Nanobody variants against a Macrococcus sporulation protein

A phenylalanine on a loop of the target, a sporulation protein from Macrococcus, lay against a tryptophan and a leucine of the nanobody binder. All structures and binding changes described here were computed predictions, and none was measured.

Target sequence: MFKNLLSSIGFDDVAVDTRINQQTYHPDDTIEGLIELKGNVNHIEYIEVQLIERTENQDDTSDFSTFDTVLNKVHLTPETGQDIHFQLDEKRDIQSIDNQFFIMTHVSISNSIDAYDEDEIFFSQS

Starting binder: QVQLVESGGGLVQPGGSLRLSCAASGWPLGKFVMNWVRQPPGKGLEWVSGISPDGSHKTYADSVEGRFTIIRDNDKKMVYLQMTSLKTEDTAVYYCAREFLDGGKKKLGILTVEGQGTQVTVSS

Predicted structure:
């Protein structure tokens, strides 16, 4: 069951690699990048790129250690045979520049497990 | 467009009831474990409740168990939080949050807040 089910569903496996133009940004910077897709892209429903601020959960009794807050996002449609450009504009309400920040790419795939890529970035006021 | 919109908050007295709604559009709600989280005034986010993709398994924080019920309707792309016996400690902005299943690089125990939330104020 496991291998044959995964082969049946997972033959549409997609690998995603998101490359961003910088690793450290000023809080008001536009963030730009490229998304490279490998595999069978025909079953992709959409791609979403999110700027994430990750905070620690202060509730010691909870199983959840962190929370992600989406600061900004873009919705993209796949194009055959090309890397996909994106921009995240400066519209964001950062809680604290000392938190962790990520660019999270989510590829929604019909009838299969979704693909993800996560890249840490930093904000600096200097 | 992928959207997640919370609504149904308001001002209620202690002991009162409210039903919160979370409307999802542009993505298949039934793929995800869904959760409610809240942010009390001046505090960080705290987890409230979760519900499995098919609705067969529900979990609650100790502080709300027996008073709150999480409900989902995947056909209508809705998640609800039925709140009863409300207390002043329940005052918060409430958010609907996706919990991504492990099939990627997402860390266990991370909930993603995407909407603007809905304010619940419990005050006499």
């Amino acid at each position: 069951m496991f291998k044959n089910l995964l082969s049946s569903i997972g033959f549409d496996d997609v690998a995603v690699d998101t490359r961003i133009n910088q690793q450290t940004y000023h809080p008001d910077d536009t963030i730009e990048g490229l998304i490279e897709l490998k595999g069978n892209v025909n079953h992709i429903e959409y791609i979403e790129v999110q700027l994430i601020e990750r905070t620690e959960n202060q509730d010691d009794t909870s199983d959840f250690s962190t929370f992600d807050t989406v600061l900004n996002k873009v919705h993209l449609t796949p194009e055959t045979g090309q890397d996909i450009h994106f921009q995240l504009d400066e519209k964001r309400d950062i809680q604290s520049i000392d938190n962790q920040f990520f660019i999270m790419t989510h590829v929604s795939i019909s009838n299969s497990i979704d693909a993800y890529d996560e890249d840490e970035i930093f904000f600096s006021q200097s | 467009q992928v959207q997640l919109v919370e609504s149904g908050g308001g001002l209620v007295q202690p002991g009162g009831s409210l039903r919160l709604s979370c409307a999802a559009s542009g993505w298949p709600l039934g793929k995800f474990v869904m959760n409610w989280v809240r942010q009390p005034p001046g505090k960080g986010l705290e987890w409230v409740s979760g519900i499995s993709p098919d609705g067969s398994h529900k979990t609650y924080a100790d502080s709300v168990e027996g008073r709150f019920t999480i409900i989902r309707d995947n056909d209508k792309k809705m998640v609800y939080l039925q709140m009863t016996s409300l207390k002043t400690e329940d005052t918060a902005v409430y958010y609907c949050a996706r919990e991504f299943l492990d099939g990627g690089k997402k860390k266990l125990g991370i909930l993603t807040v995407e909407g603007q939330g809905t304010q619940v104020t419990v005050s006499s």

Numbering runs sequentially along each chain, not by an antibody scheme. The loop residue was target Phe64, and nearby target Phe67 met binder Val37, Leu45 and Leu111. Binder Leu111 and Val113 paired backbones with the target strand carrying Asp68 and Val70.

Owing to Phe100Arg, the complex was predicted to become neither clearly stronger nor weaker. The binder's ring had rested on target Met104, His106 and Tyr116. Arginine kept Met104 and formed a salt bridge with target Glu118, but approached the positive target Arg54. These changes may have cancelled out, and the starting design was kept.

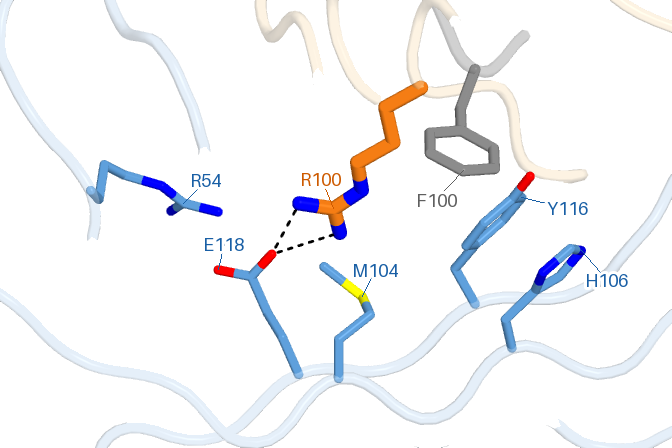
Phe100Arg near target Arg54, Met104, His106, Tyr116 and Glu118, with the old side chain gray, the new one orange and target residues blue. Only one of the repeated predictions is pictured each time, with dashes for its possible hydrogen bonds; only those that persist from model to model count as bonds in the text.

Thr112Lys was predicted to weaken binding greatly. Threonine had lain against target Asp68, where a positive charge might seem welcome. The lysine variant could not be placed reliably on the target, so no new contacts could explain the loss.

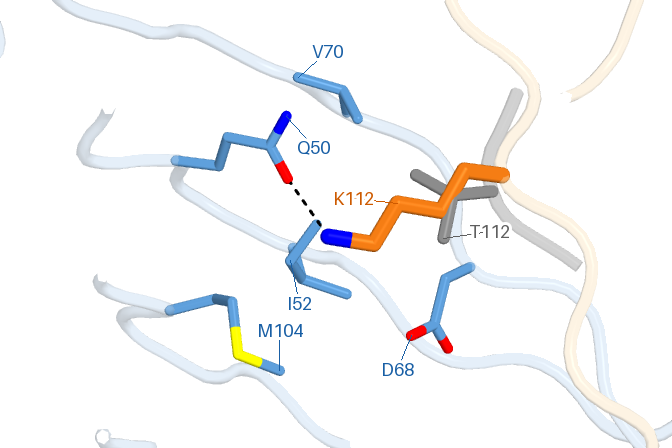
Thr112Lys near target Gln50, Asp68 and Val70.

The Asn35Phe binder was modelled as gripping far less tightly. Asparagine had only grazed target Phe64, and the variant had no dependable binding position. A bulky ring may have crowded the space that received the target's loop.

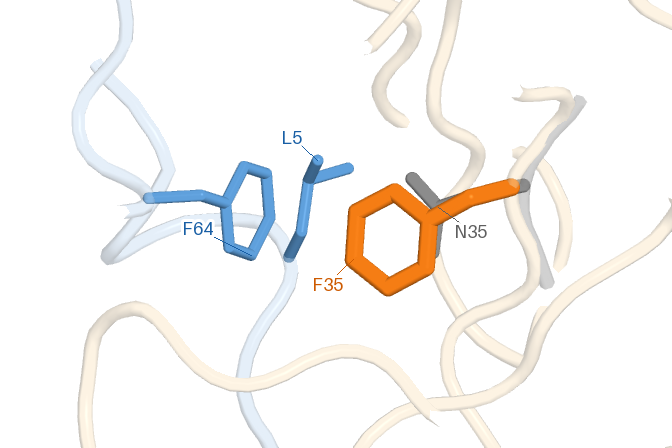
Asn35Phe near target Leu5 and Phe64.

The Leu101Pro form performed far better than the start in the predictions and became the best design so far. Leucine had made no lasting contact, whereas proline rested on target Tyr116. Binder Leu108 also reached target Asp63 and Phe64, and binder Lys106 no longer sat near target Arg54. Proline restricts the backbone and may have held the long binding loop in a suitable shape.

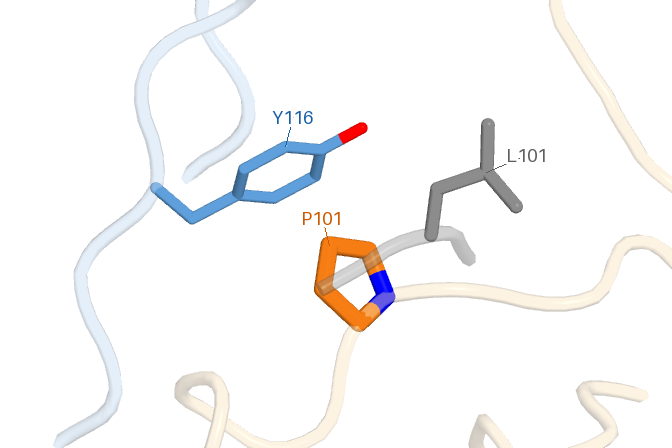
Leu101Pro near target Tyr116, with the old binder laid onto the new pose.

For His57Glu, the computed consequence was a gain in binding, and the replacement was carried forward. Neither side chain touched the target consistently, so the contacts did not explain it.

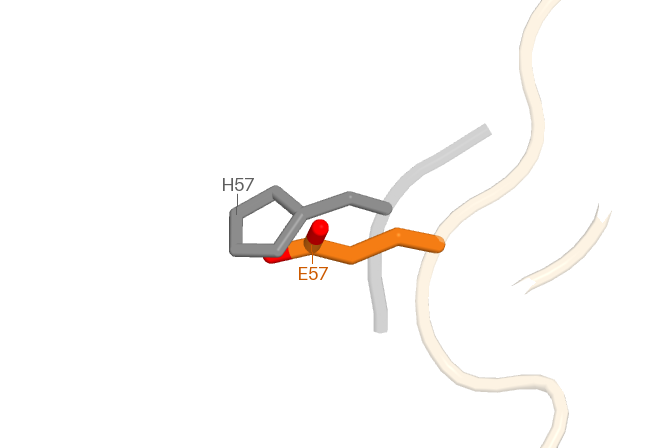
His57Glu, with no target residue close enough to draw.

Owing to Arg98Phe, the modelled complex weakened greatly. Arginine had formed a salt bridge with target Glu48, despite lying near target Lys73. Phenylalanine found no steady partner, the binder shifted, and its Trp27 left target Tyr46. The charge pair probably helped position the binder.

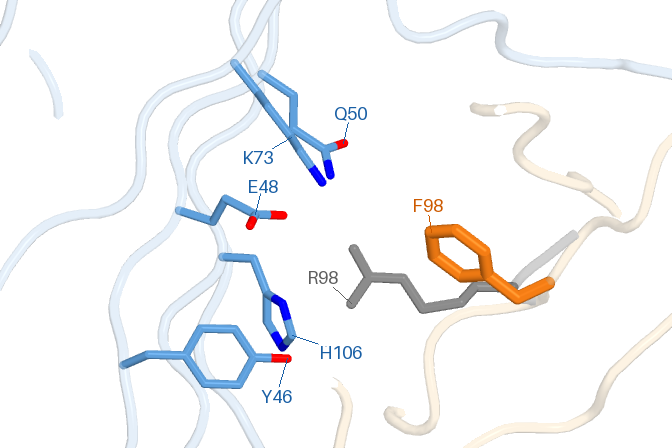
Arg98Phe near target Tyr46, Glu48 and Lys73.

Arg98Asn with Glu99Ile was predicted to weaken binding sharply. Isoleucine lay against target Phe64, which glutamate had only brushed, but asparagine lost the bridge to target Glu48. Binder Trp27 and Phe100 also came off target Tyr46 and Met104, respectively. The missing bridge was a plausible cause, although neither replacement was tested alone.

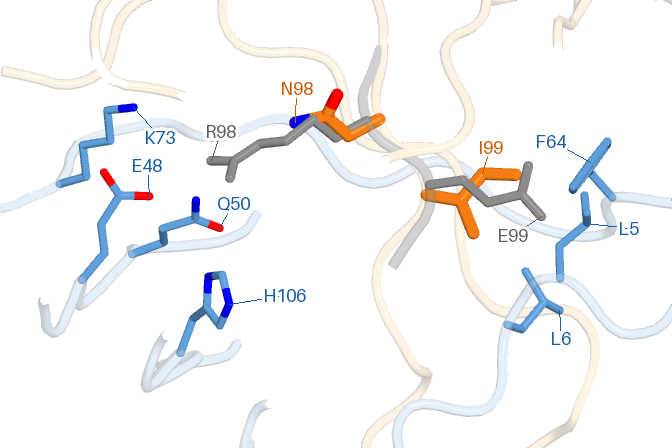
Arg98Asn and Glu99Ile near target Glu48, Phe64 and Lys73.

The binder with Gly103Arg and Leu108Arg was expected to grip more tightly, and both replacements joined the best design so far. Where glycine had made no steady contact, Arg103 lay along target Met104 and Tyr116 and formed a salt bridge with Glu118, though near target Arg54. Binder Arg108 kept leucine's contacts with target Asp63 and Phe64, and the backbone of binder Gly115 gained a hydrogen bond to target Arg92. The new contacts suggested a role for Arg103, but its share was not isolated.

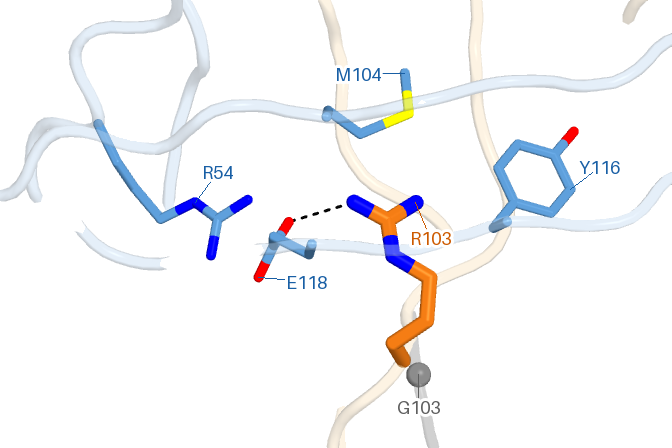
Gly103Arg near target Arg54, Met104, Tyr116 and Glu118.

The Lys106Asp form performed on a par with the best design so far in the predictions and was not kept. Lysine had leaned on target Ser65, and aspartate hydrogen-bonded to it, while binder Gly115 lost its bond to target Arg92. The position seemed to tolerate either charge.

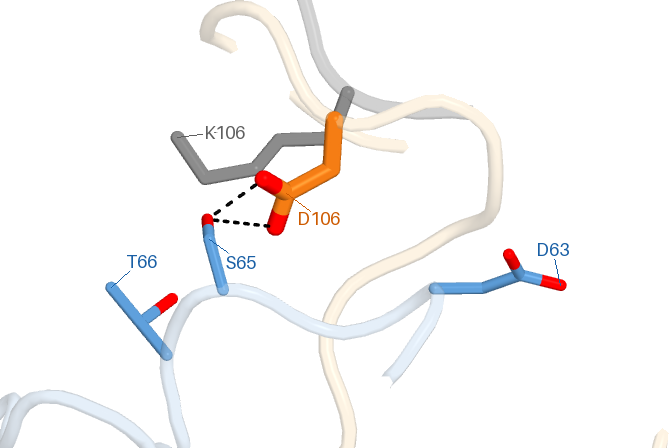
Lys106Asp near target Asp63, Ser65 and Thr66.

For Arg98Thr with Gly109Leu, the computed consequence was a large loss of binding. Leucine settled on target Phe64, which glycine had scarcely reached, but threonine did not preserve the bridge to target Glu48. The binder shifted, and its Lys31 lost target Glu45 and Ser108. Either replacement could have contributed.

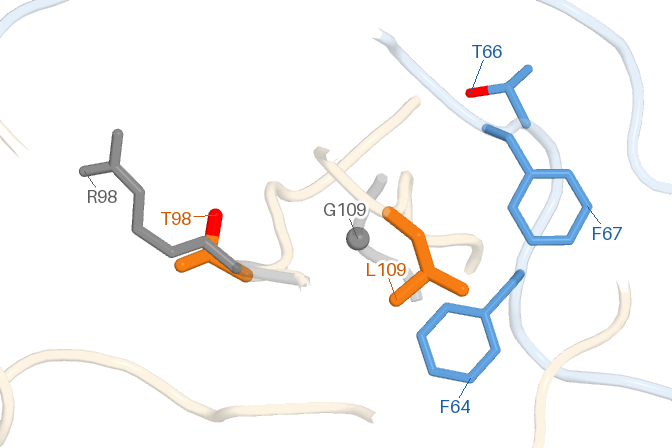
Gly109Leu and Arg98Thr with target Phe64, Thr66 and Phe67, the old binder laid onto the new pose.

Owing to Gly109Trp, the predicted complex became much weaker. Tryptophan went well beyond glycine's light touch, meeting target Met1, Lys3, Asp63 and Phe64 and making backbone hydrogen bonds with Asp63 and Ser65. However, binder Arg108 lost target Phe64, and binder Gly115 lost target Arg92. Glycine may have allowed a loop shape that mattered more than the added contacts.

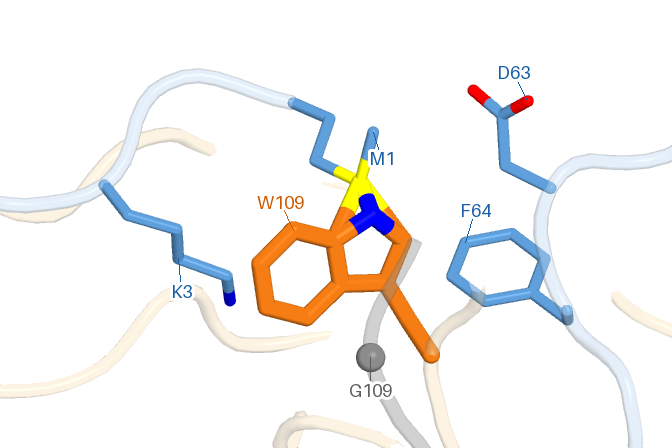
Gly109Trp near target Met1, Lys3, Asp63 and Phe64.

Thr112Glu was predicted to weaken binding. Glutamate kept the contact with target Asp68, reached Val70 and hydrogen-bonded to target Gln50. Fitting a longer, charged side chain beside the paired strands may have cost more than those contacts returned.

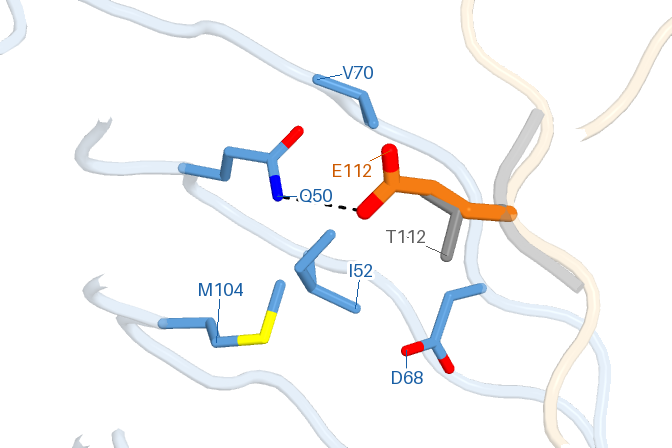
Thr112Glu near target Gln50, Asp68 and Val70.

The Arg98Phe form, now built on the design carrying Arg103 and Arg108, was modelled as gripping far less tightly. The bridge to target Glu48 disappeared again. Binder Trp27 gained target His106 while binder Phe100 lost it, and binder Lys31 released target Glu45 and Ser108. The added arginines apparently could not substitute for this one.

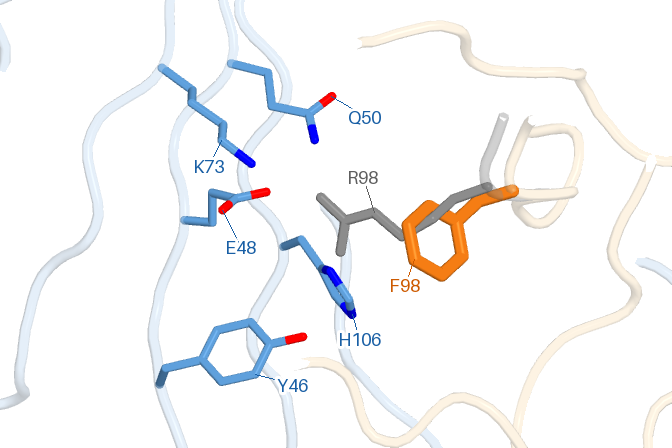
Arg98Phe near target Glu48, Lys73 and His106.

The Thr112Lys form, made this time from the updated design, performed far worse than it in the predictions. Lysine hydrogen-bonded to target Gln50 and touched Val70, but gave up threonine's contact with target Asp68. Since both charges had fared poorly here, threonine's compact, strand-favoring shape was probably what suited the site.

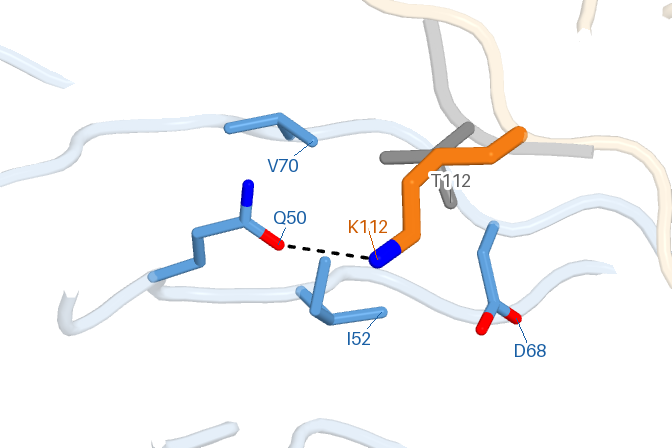
Thr112Lys near target Gln50, Ile52, Asp68 and Val70.

For Glu99Ile with Val113Ala, the computed consequence was a large drop in binding. Glutamate had rested on target Phe64 in this design, whereas isoleucine only skimmed it and Asp63. Alanine lost valine's backbone hydrogen bonds with target Asp68 and Val70. Branched valine favors an extended backbone and may have supported that pairing, but the two replacements were not separated.

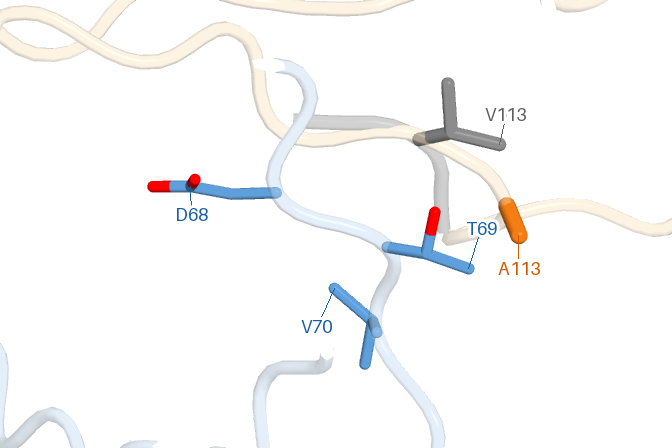
Val113Ala near target Asp68, Thr69 and Val70.

Owing to Phe32Tyr with Asn35Ser, the modelled complex weakened. Tyrosine kept the ring contact with target His106 and added hydrogen bonds to it and to target Asp114. Serine lost asparagine's faint contact with target Phe64, and binder Lys31 lost its bond to target Ser108. The contacts did not show which replacement was responsible.

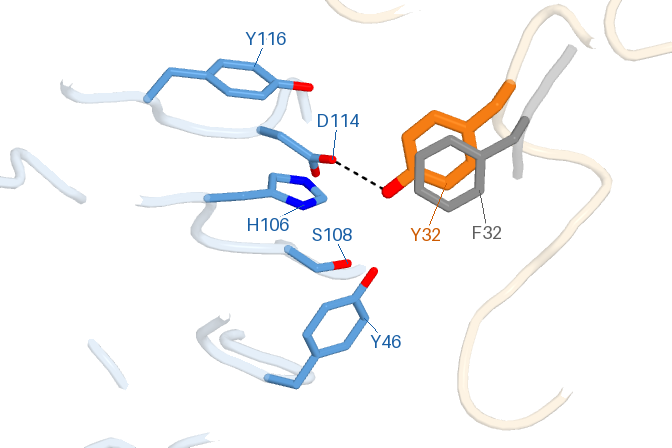
Phe32Tyr near target His106, Ser108 and Asp114.

Trp27Phe was predicted to leave binding about unchanged and was not kept. Both rings lay against target Tyr46, so the smaller one seemed sufficient. Binder Gln1 and Val2 gained target His75 and Tyr46, respectively, while binder Lys31 lost target Glu45 and Ser108.

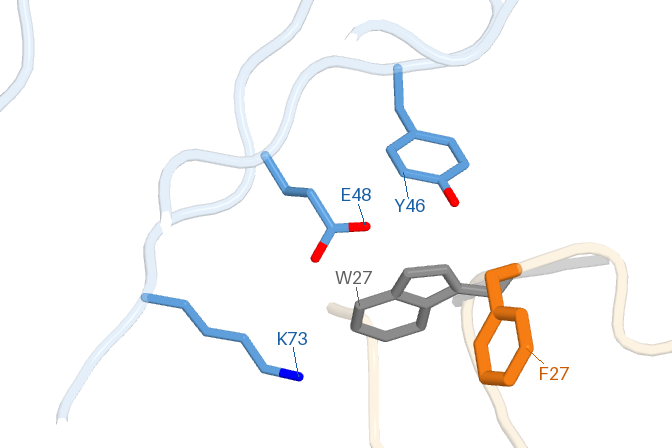
Trp27Phe near target Tyr46, Glu48 and Lys73.

The best design overall carried His57Glu, Leu101Pro, Gly103Arg and Leu108Arg. It ranked far above the start, with a confidently predicted interface.

Its sequence: QVQLVESGGGLVQPGGSLRLSCAASGWPLGKFVMNWVRQPPGKGLEWVSGISPDGSEKTYADSVEGRFTIIRDNDKKMVYLQMTSLKTEDTAVYYCAREFPDRGKKKRGILTVEGQGTQVTVSS

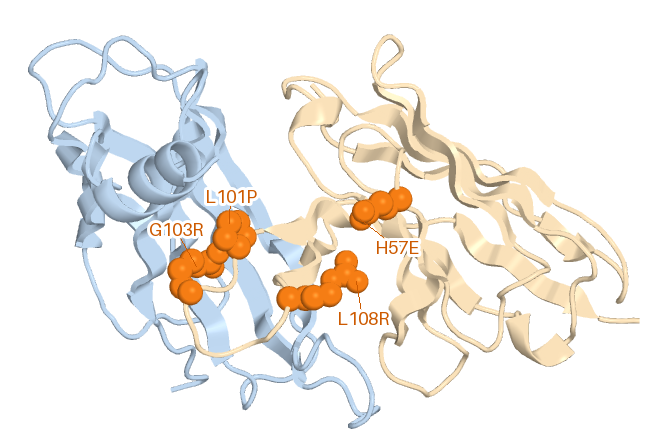
The whole final complex, with the target pale blue, the binder pale orange and side chains that differ from the start as orange spheres.

The predictions favored a binder that paired its Leu111 and Val113 backbone with target Asp68 and Val70, with compact Thr112 between them. Hydrophobic binder Val37, Leu45, Trp47 and Leu111 covered target Phe64 and Phe67, although these positions were never varied. Binder Arg98 opposite target Glu48 and binder Pro101 against target Tyr116 had the clearest support. The binder's Arg103 and Arg108 were favored as a pair, and its Glu57 for no visible reason.

Binder position 27 accepted either aromatic ring tried, 100 accepted phenylalanine or arginine, and 106 either charge. The predictions disfavored removing the binder's Arg98, placing long charged side chains at 112, or adding bulk at 35 or 109. Extra contacts did not improve predicted binding when the salt bridge to target Glu48 or the strand pairing was lost.